# Side-chain choices in a minibinder for a plasmid stabilization protein

The starting design is a 90-residue minibinder, modelled against helices and strands of a plasmid stabilization system protein from Myxococcota. All structures and binding effects here are computed, not measured.

Target sequence: MRVRYSLAAEAELADAVDWYASREDGERLVDRFLREVARVESLAGEGPRAWPEVEPGVRRVVLDRFPFSLIYRIAVDELQVLAVAHHSRRPGYWRDRLG

Starting design: MDEELEKALKKLSTARIFRLKKKAGKKLLERYGIELKPIEGEAFFDMEEVVLRAALRYPEFREIFLEEVERFLAFRKAFAEGRAGRREGQ

Computed backbone of the complex, before any changes:
Amino acid sequence: MRVRYSLAAEAELADAVDWYASREDGERLVDRFLREVARVESLAGEGPRAWPEVEPGVRRVVLDRFPFSLIYRIAVDELQVLAVAHHSRRPGYWRDRLG
Amino acid sequence: MDEELEKALKKLSTARIFRLKKKAGKKLLERYGIELKPIEGEAFFDMEEVVLRAALRYPEFREIFLEEVERFLAFRKAFAEGRAGRREGQ
């Protein structure tokens, strides 16, 4: 299944990448983070119903070893990433992106 | 047509393509004063489509993006070789 990102989710991914890039050994951290994002993106694309709903029609997959989750919904032809959500954010802050 | 770009994209994860798109867009603005604009009319985007559409619209973006891809691949190769060397030295 094709995976697509909203502008807001894309911005959140960009912010996370900038954060890790600014750390000591930042290129290695960015590489590990992006590999994990790619891993969960691929798994969600192959089995979109594999992870539980956090709200009706909205699902969450947690990244391993990083404090982020992909928040997504299943559309007809694609999986839509609503948020790349840091775990410190308020639950459901992305709800206005359903819109 | 965009055969070089398509080959480069096949070597990268979607998330990595996104980071390189961001870096190339910043250089496009700095070098040419051209701002990479959002894709109008679509609420959700494929990261590869974003790069492909930008490369079709801005040849300068395509050139800068391919430069960033090559730097990234060279960095990955050197990093992997450094890890192999550390392991061998232990």

The binder's second helix lays Ala15, Phe18 and Arg19 across a largely nonpolar patch that includes target Leu13, Val17 and Leu34, with salt bridges alongside. In a binder loop, Phe44 rests on the target's strands and Phe45 makes a backbone hydrogen bond with target Tyr5. The binder's third and fourth helices add further contacts. Each mutant is made from and compared with the working design, the best so far.

## 1. R16N

Q: Would R16N likely compromise the binder's hold on the target?

A: Yes, the predicted hold loosens. Binder Arg16, in the second helix, forms a salt bridge with target Asp31 and leans on Leu34. The shorter, polar asparagine may suit that leucine poorly, but the mutant cannot be placed reliably.

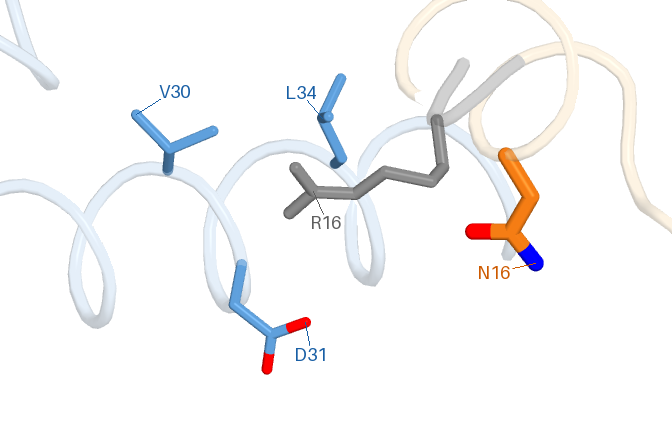
R16N, with the old side chain in gray, the new one in orange, and target Val30, Asp31 and Leu34 in blue. Dashes in these pictures mark polar contacts in a single prediction; a bond that most other predictions lack is treated as absent in the text.

## 2. M47V

Q: Which word fits binding after M47V: stronger or weaker?

A: Much weaker, by prediction. Binder Met47, in the third helix, lies against target Tyr5. The mutant's placement is uncertain, but short, branched valine plausibly lacks methionine's flexible reach.

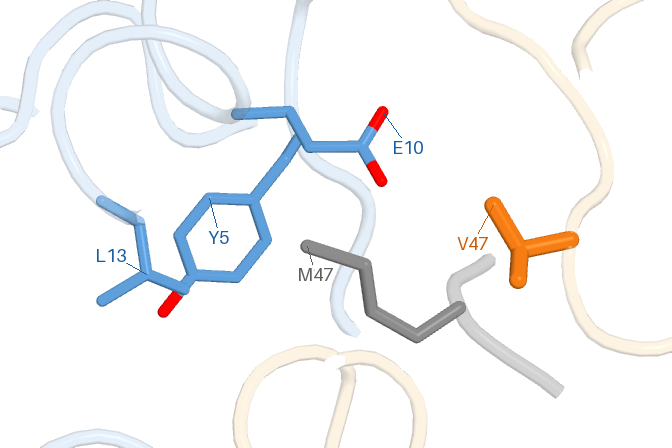
M47V beside target Tyr5, Glu10 and Leu13.

## 3. F44Y

Q: Is F44Y positive, negative or null for affinity?

A: Negative, the prediction says. Binder Phe44 nestles among target Tyr5, Ser6, Gln80 and Leu82. Tyrosine adds only a hydroxyl, and without a dependable model of the complex, the contacts do not explain the loss.

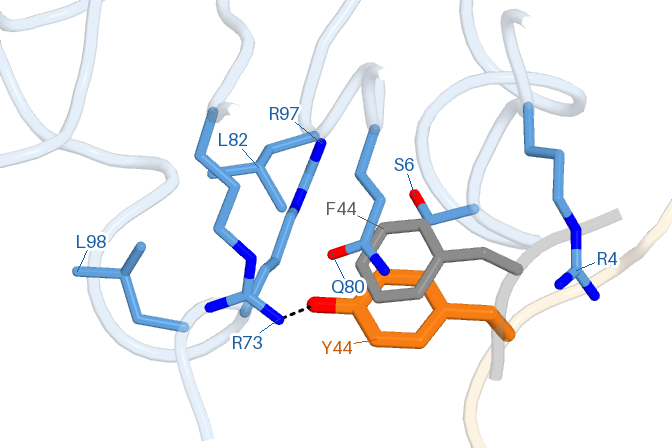
F44Y among target Arg4, Ser6, Gln80 and Leu82.

## 4. R16L

Q: Does binding rise after R16L?

A: No, predicted binding falls sharply. Leucine cannot replace the arginine's pairing with target Asp31, though it could in principle touch Leu34. No trustworthy arrangement emerges to separate the effects of charge and shape.

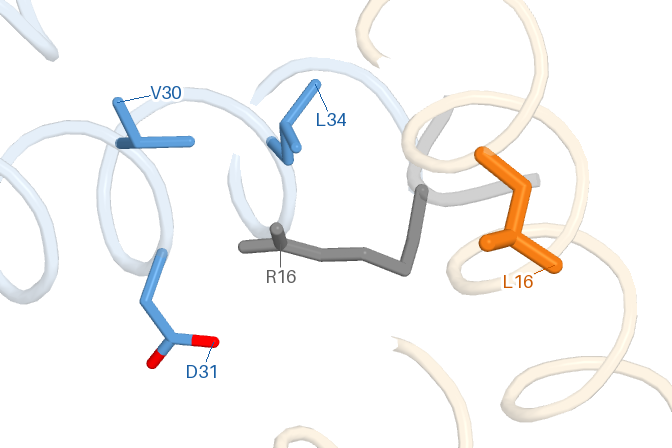
R16L laid onto the earlier design's pose, near target Val30, Asp31 and Leu34.

## 5. R16V

Q: Does R16V gain or lose affinity compared with the working design?

A: Neither; computed affinity is about conserved. Valine keeps the contact with target Leu34 without the bridge to Asp31, while binder Asp46 leaves target Arg4. The bridge therefore seems dispensable, and the fit against Leu34 may matter more. The working design retains Arg16.

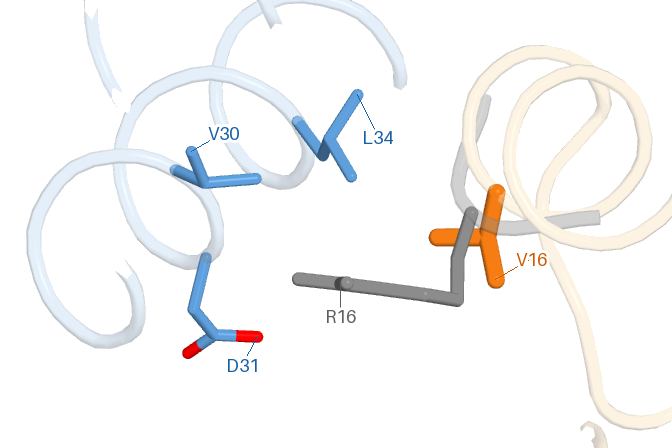
R16V facing target Val30, Asp31 and Leu34.

## 6. R16A

Q: Is binding lost with R16A?

A: Yes, modelled binding declines, and the binder's position becomes uncertain. Alanine may be too small to cover target Leu34 as arginine and valine do. Leucine's result suggests that shape counts as well as size.

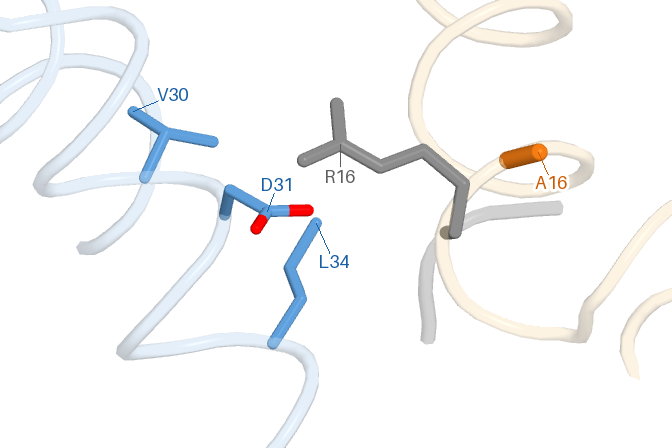
R16A opposite target Val30, Asp31 and Leu34.

## 7. F18K

Q: Would F18K likely compromise the binder's hold?

A: Yes, the expected loss is severe. Binder Phe18, in the second helix, covers target Glu10, Leu13 and Ala14. The mutant yields no reliable structure, but a slender, charged lysine is probably a poor substitute for a broad ring on this mostly nonpolar surface.

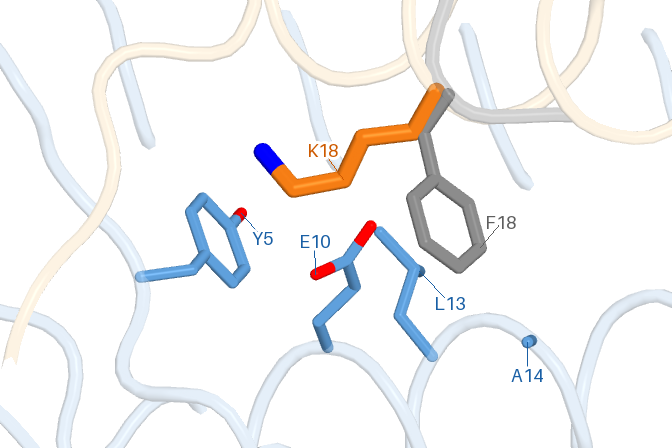
F18K with target Tyr5, Glu10, Leu13 and Ala14.

## 8. E49L

Q: Is binding stronger or weaker with E49L?

A: Neither; it is predicted to be about equal. Binder Glu49, in the third helix, forms salt bridges with target Arg2 and Arg4. Leucine makes no lasting contact, and binder Asp46 also slips off Arg4. Such bridges may add little because water competes for the charges. Glu49 stays.

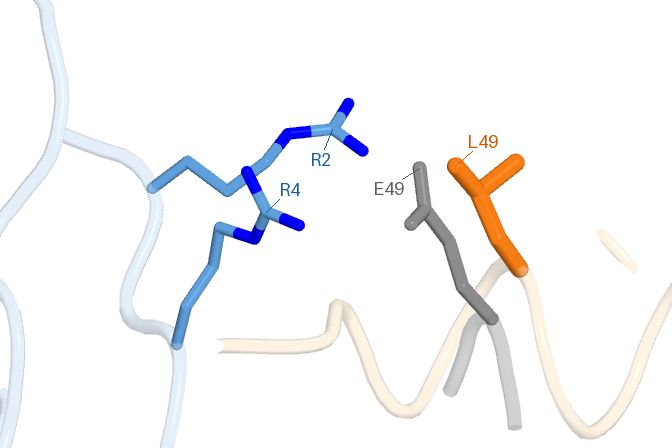
E49L near target Arg2 and Arg4.

## 9. R19H

Q: How does R19H rate for affinity: positive, negative or null?

A: Positive in the prediction, and this mutant becomes the working design. Binder Arg19 touches target Val17, Val30 and Leu34 and pairs with Glu27. Histidine keeps only Val17 and Leu34, while binder Asp46 and Glu49 lose contact with target Arg4. These losses do not explain the gain, though a compact, mostly neutral ring may be easier to bury here.

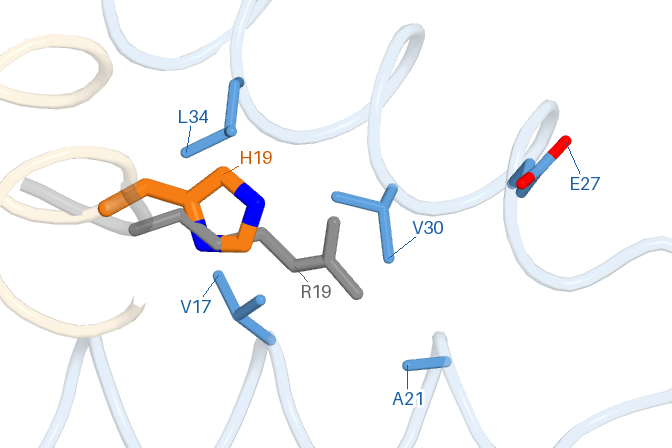
R19H among target Val17, Glu27, Val30 and Leu34.

## 10. F75W

Q: Does F75W raise binding?

A: No, computed binding stays roughly flat. Binder Phe75, in the fourth helix, now rests on target Glu27 and Asp31, and tryptophan also reaches Arg28. A larger ring apparently earns little on this charged surface, so Phe75 remains.

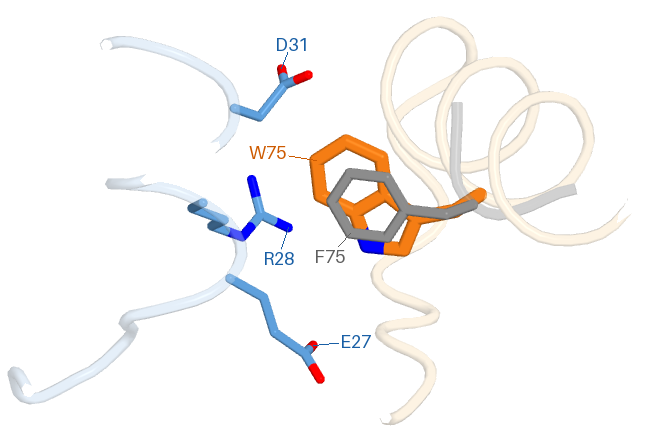
F75W alongside target Glu27, Arg28 and Asp31.

## 11. A15R

Q: Relative to the working design, does A15R gain or lose affinity?

A: It loses a great deal of predicted affinity. Binder Ala15 sits against target Val37. A long, charged arginine probably crowds this nonpolar spot, although the mutant's own contacts cannot be established.

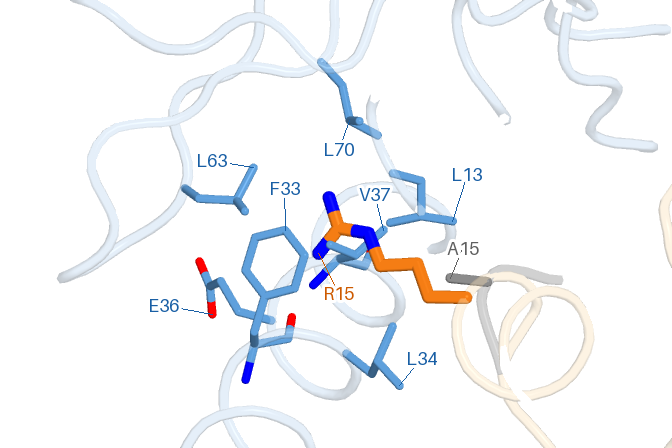
A15R overlaid on the earlier design's pose, near target Leu13, Phe33, Leu34 and Val37.

## 12. S13I

Q: Is binding lost with S13I?

A: Yes, it is expected to decline steeply. Binder Ser13, in the loop before the second helix, touches target Ala38. The mutant finds no convincing placement; isoleucine may be too bulky, or may disturb the start of the helix, which serine often stabilizes.

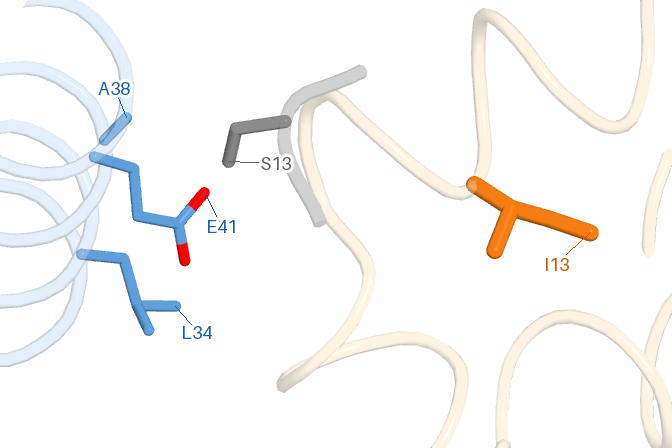
S13I superimposed on the earlier design's pose, with target Leu34, Ala38 and Glu41.

## 13. F44Y

Q: Would F44Y likely compromise the hold now that the binder carries His19?

A: Unlikely; the predicted hold stays about the same. Both rings contact target Arg4, Tyr5, Ser6, Arg73, Gln80 and Leu82. The mutant trades a backbone hydrogen bond to target Arg4 for a hydrogen bond to the backbone of target Arg97, perhaps an even exchange. Set beside mutant 3, this suggests that a mutation's effect depends on its background. Phe44 is kept.

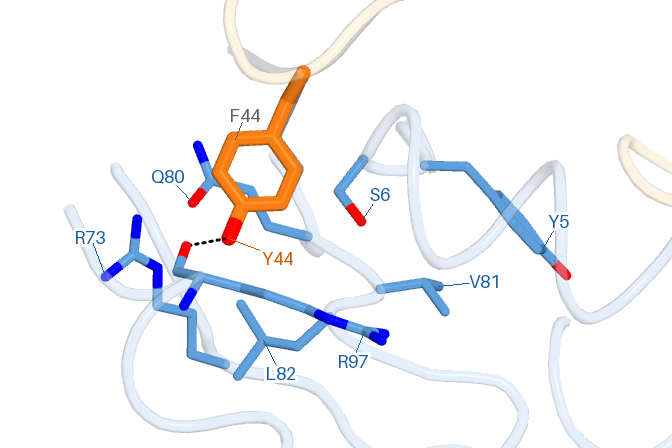
F44Y with target Tyr5, Arg73, Gln80, Leu82 and Arg97.

## 14. T14P

Q: Which describes binding after T14P: stronger or weaker?

A: Far stronger, by prediction, and the working design takes on Pro14. Binder Thr14, at the start of the second helix, touches target Tyr5 at this stage. Proline meets target Val3 and Glu41 instead, and binder Ala15 gains contact with target Leu13. Proline restricts the backbone and is well tolerated at the start of a helix, so it may help seat this one.

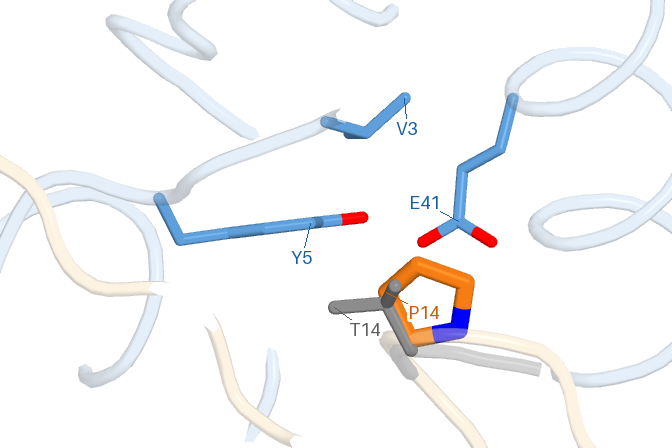
T14P beside target Val3, Tyr5 and Glu41.

## 15. K22R

Q: Is K22R positive, negative or null for affinity?

A: Positive, as computed, and the mutation is carried forward. In the working design, Lys22 of the binder's second helix touches only target Ala14. Arginine keeps that contact and adds a salt bridge with target Asp18, plausibly through its longer reach and broader charged tip. Contacts also shift around target Arg4: binder Glu49 replaces Glu42 as its salt-bridge partner, and binder Phe44 exchanges a backbone hydrogen bond for packing.

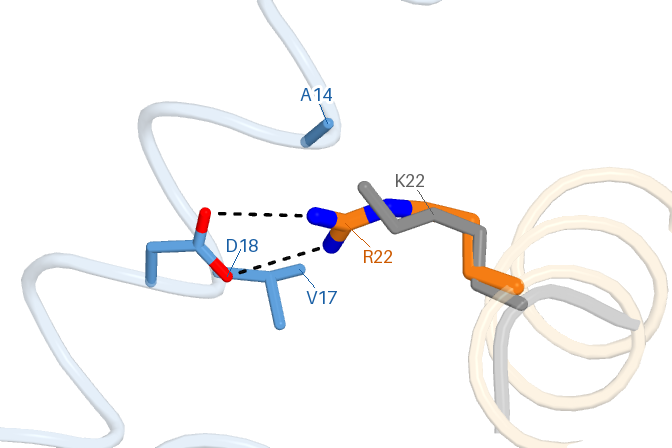
K22R near target Ala14, Val17 and Asp18.

## 16. P14T

Q: Does binding rise after P14T?

A: No, modelled binding falls heavily. Binder Pro14 rests on target Glu41, whereas threonine returns to Tyr5. Binder His19 picks up target Val30, and the bridge to target Arg4 passes from binder Glu49 back to Glu42. The reversal supports proline's value with Arg22 also present, so Pro14 stays.

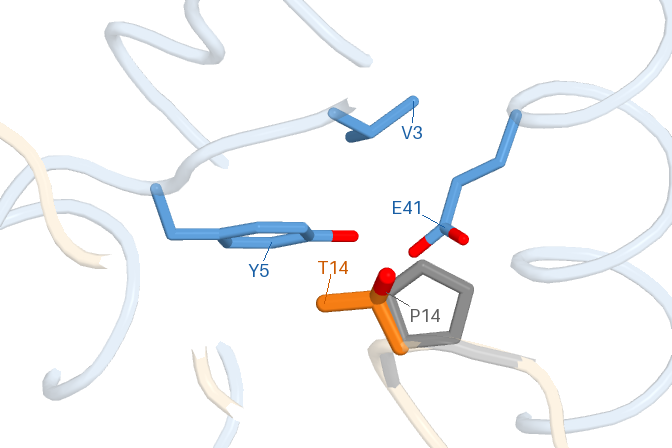
P14T with target Val3, Tyr5 and Glu41.

## What this target wants from a binder

The best design overall is mutant 15, which carries T14P, R19H and K22R. It is predicted to bind far better than the start, with a confidently modelled interface.

Final design: MDEELEKALKKLSPARIFHLKRKAGKKLLERYGIELKPIEGEAFFDMEEVVLRAALRYPEFREIFLEEVERFLAFRKAFAEGRAGRREGQ

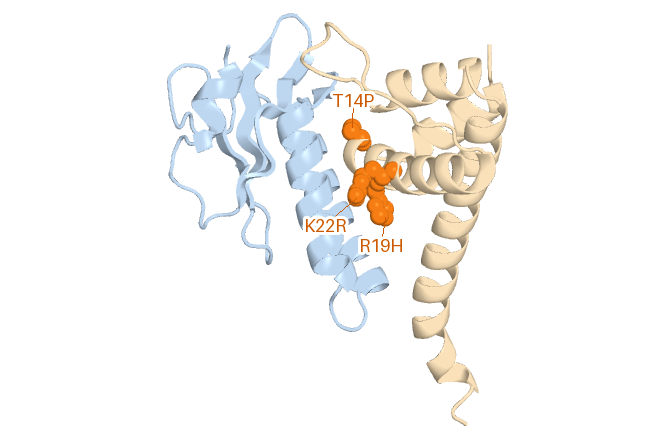
The whole final complex, with the target in pale blue, the binder in pale orange, and the side chains changed by T14P, R19H and K22R as orange spheres.

The predictions favor a binder helix fitted closely to the target's nonpolar helical surface. That means proline at position 14 against target Glu41, small residues at 13 and 15 against Ala38 and Val37, and phenylalanine at 18 over Leu13. Histidine is preferred to arginine at binder position 19, beside target Leu34, and arginine to lysine at 22, facing target Asp18. Position 16 accepts arginine or valine, both of which touch target Leu34.

Toward the target's strands, the models favor keeping binder Phe44 and the long, flexible Met47. The backbone bond from binder Phe45 to target Tyr5 persists, though no mutation tests it. The charge at binder position 49 and a larger ring at 75 appear to matter little.

The predictions argue against isoleucine at binder position 13, threonine at 14, long charged side chains at 15 or 18, valine at 47, and asparagine, alanine or leucine at 16. Overall, they suggest that a side chain's fit matters more than simply adding contacts.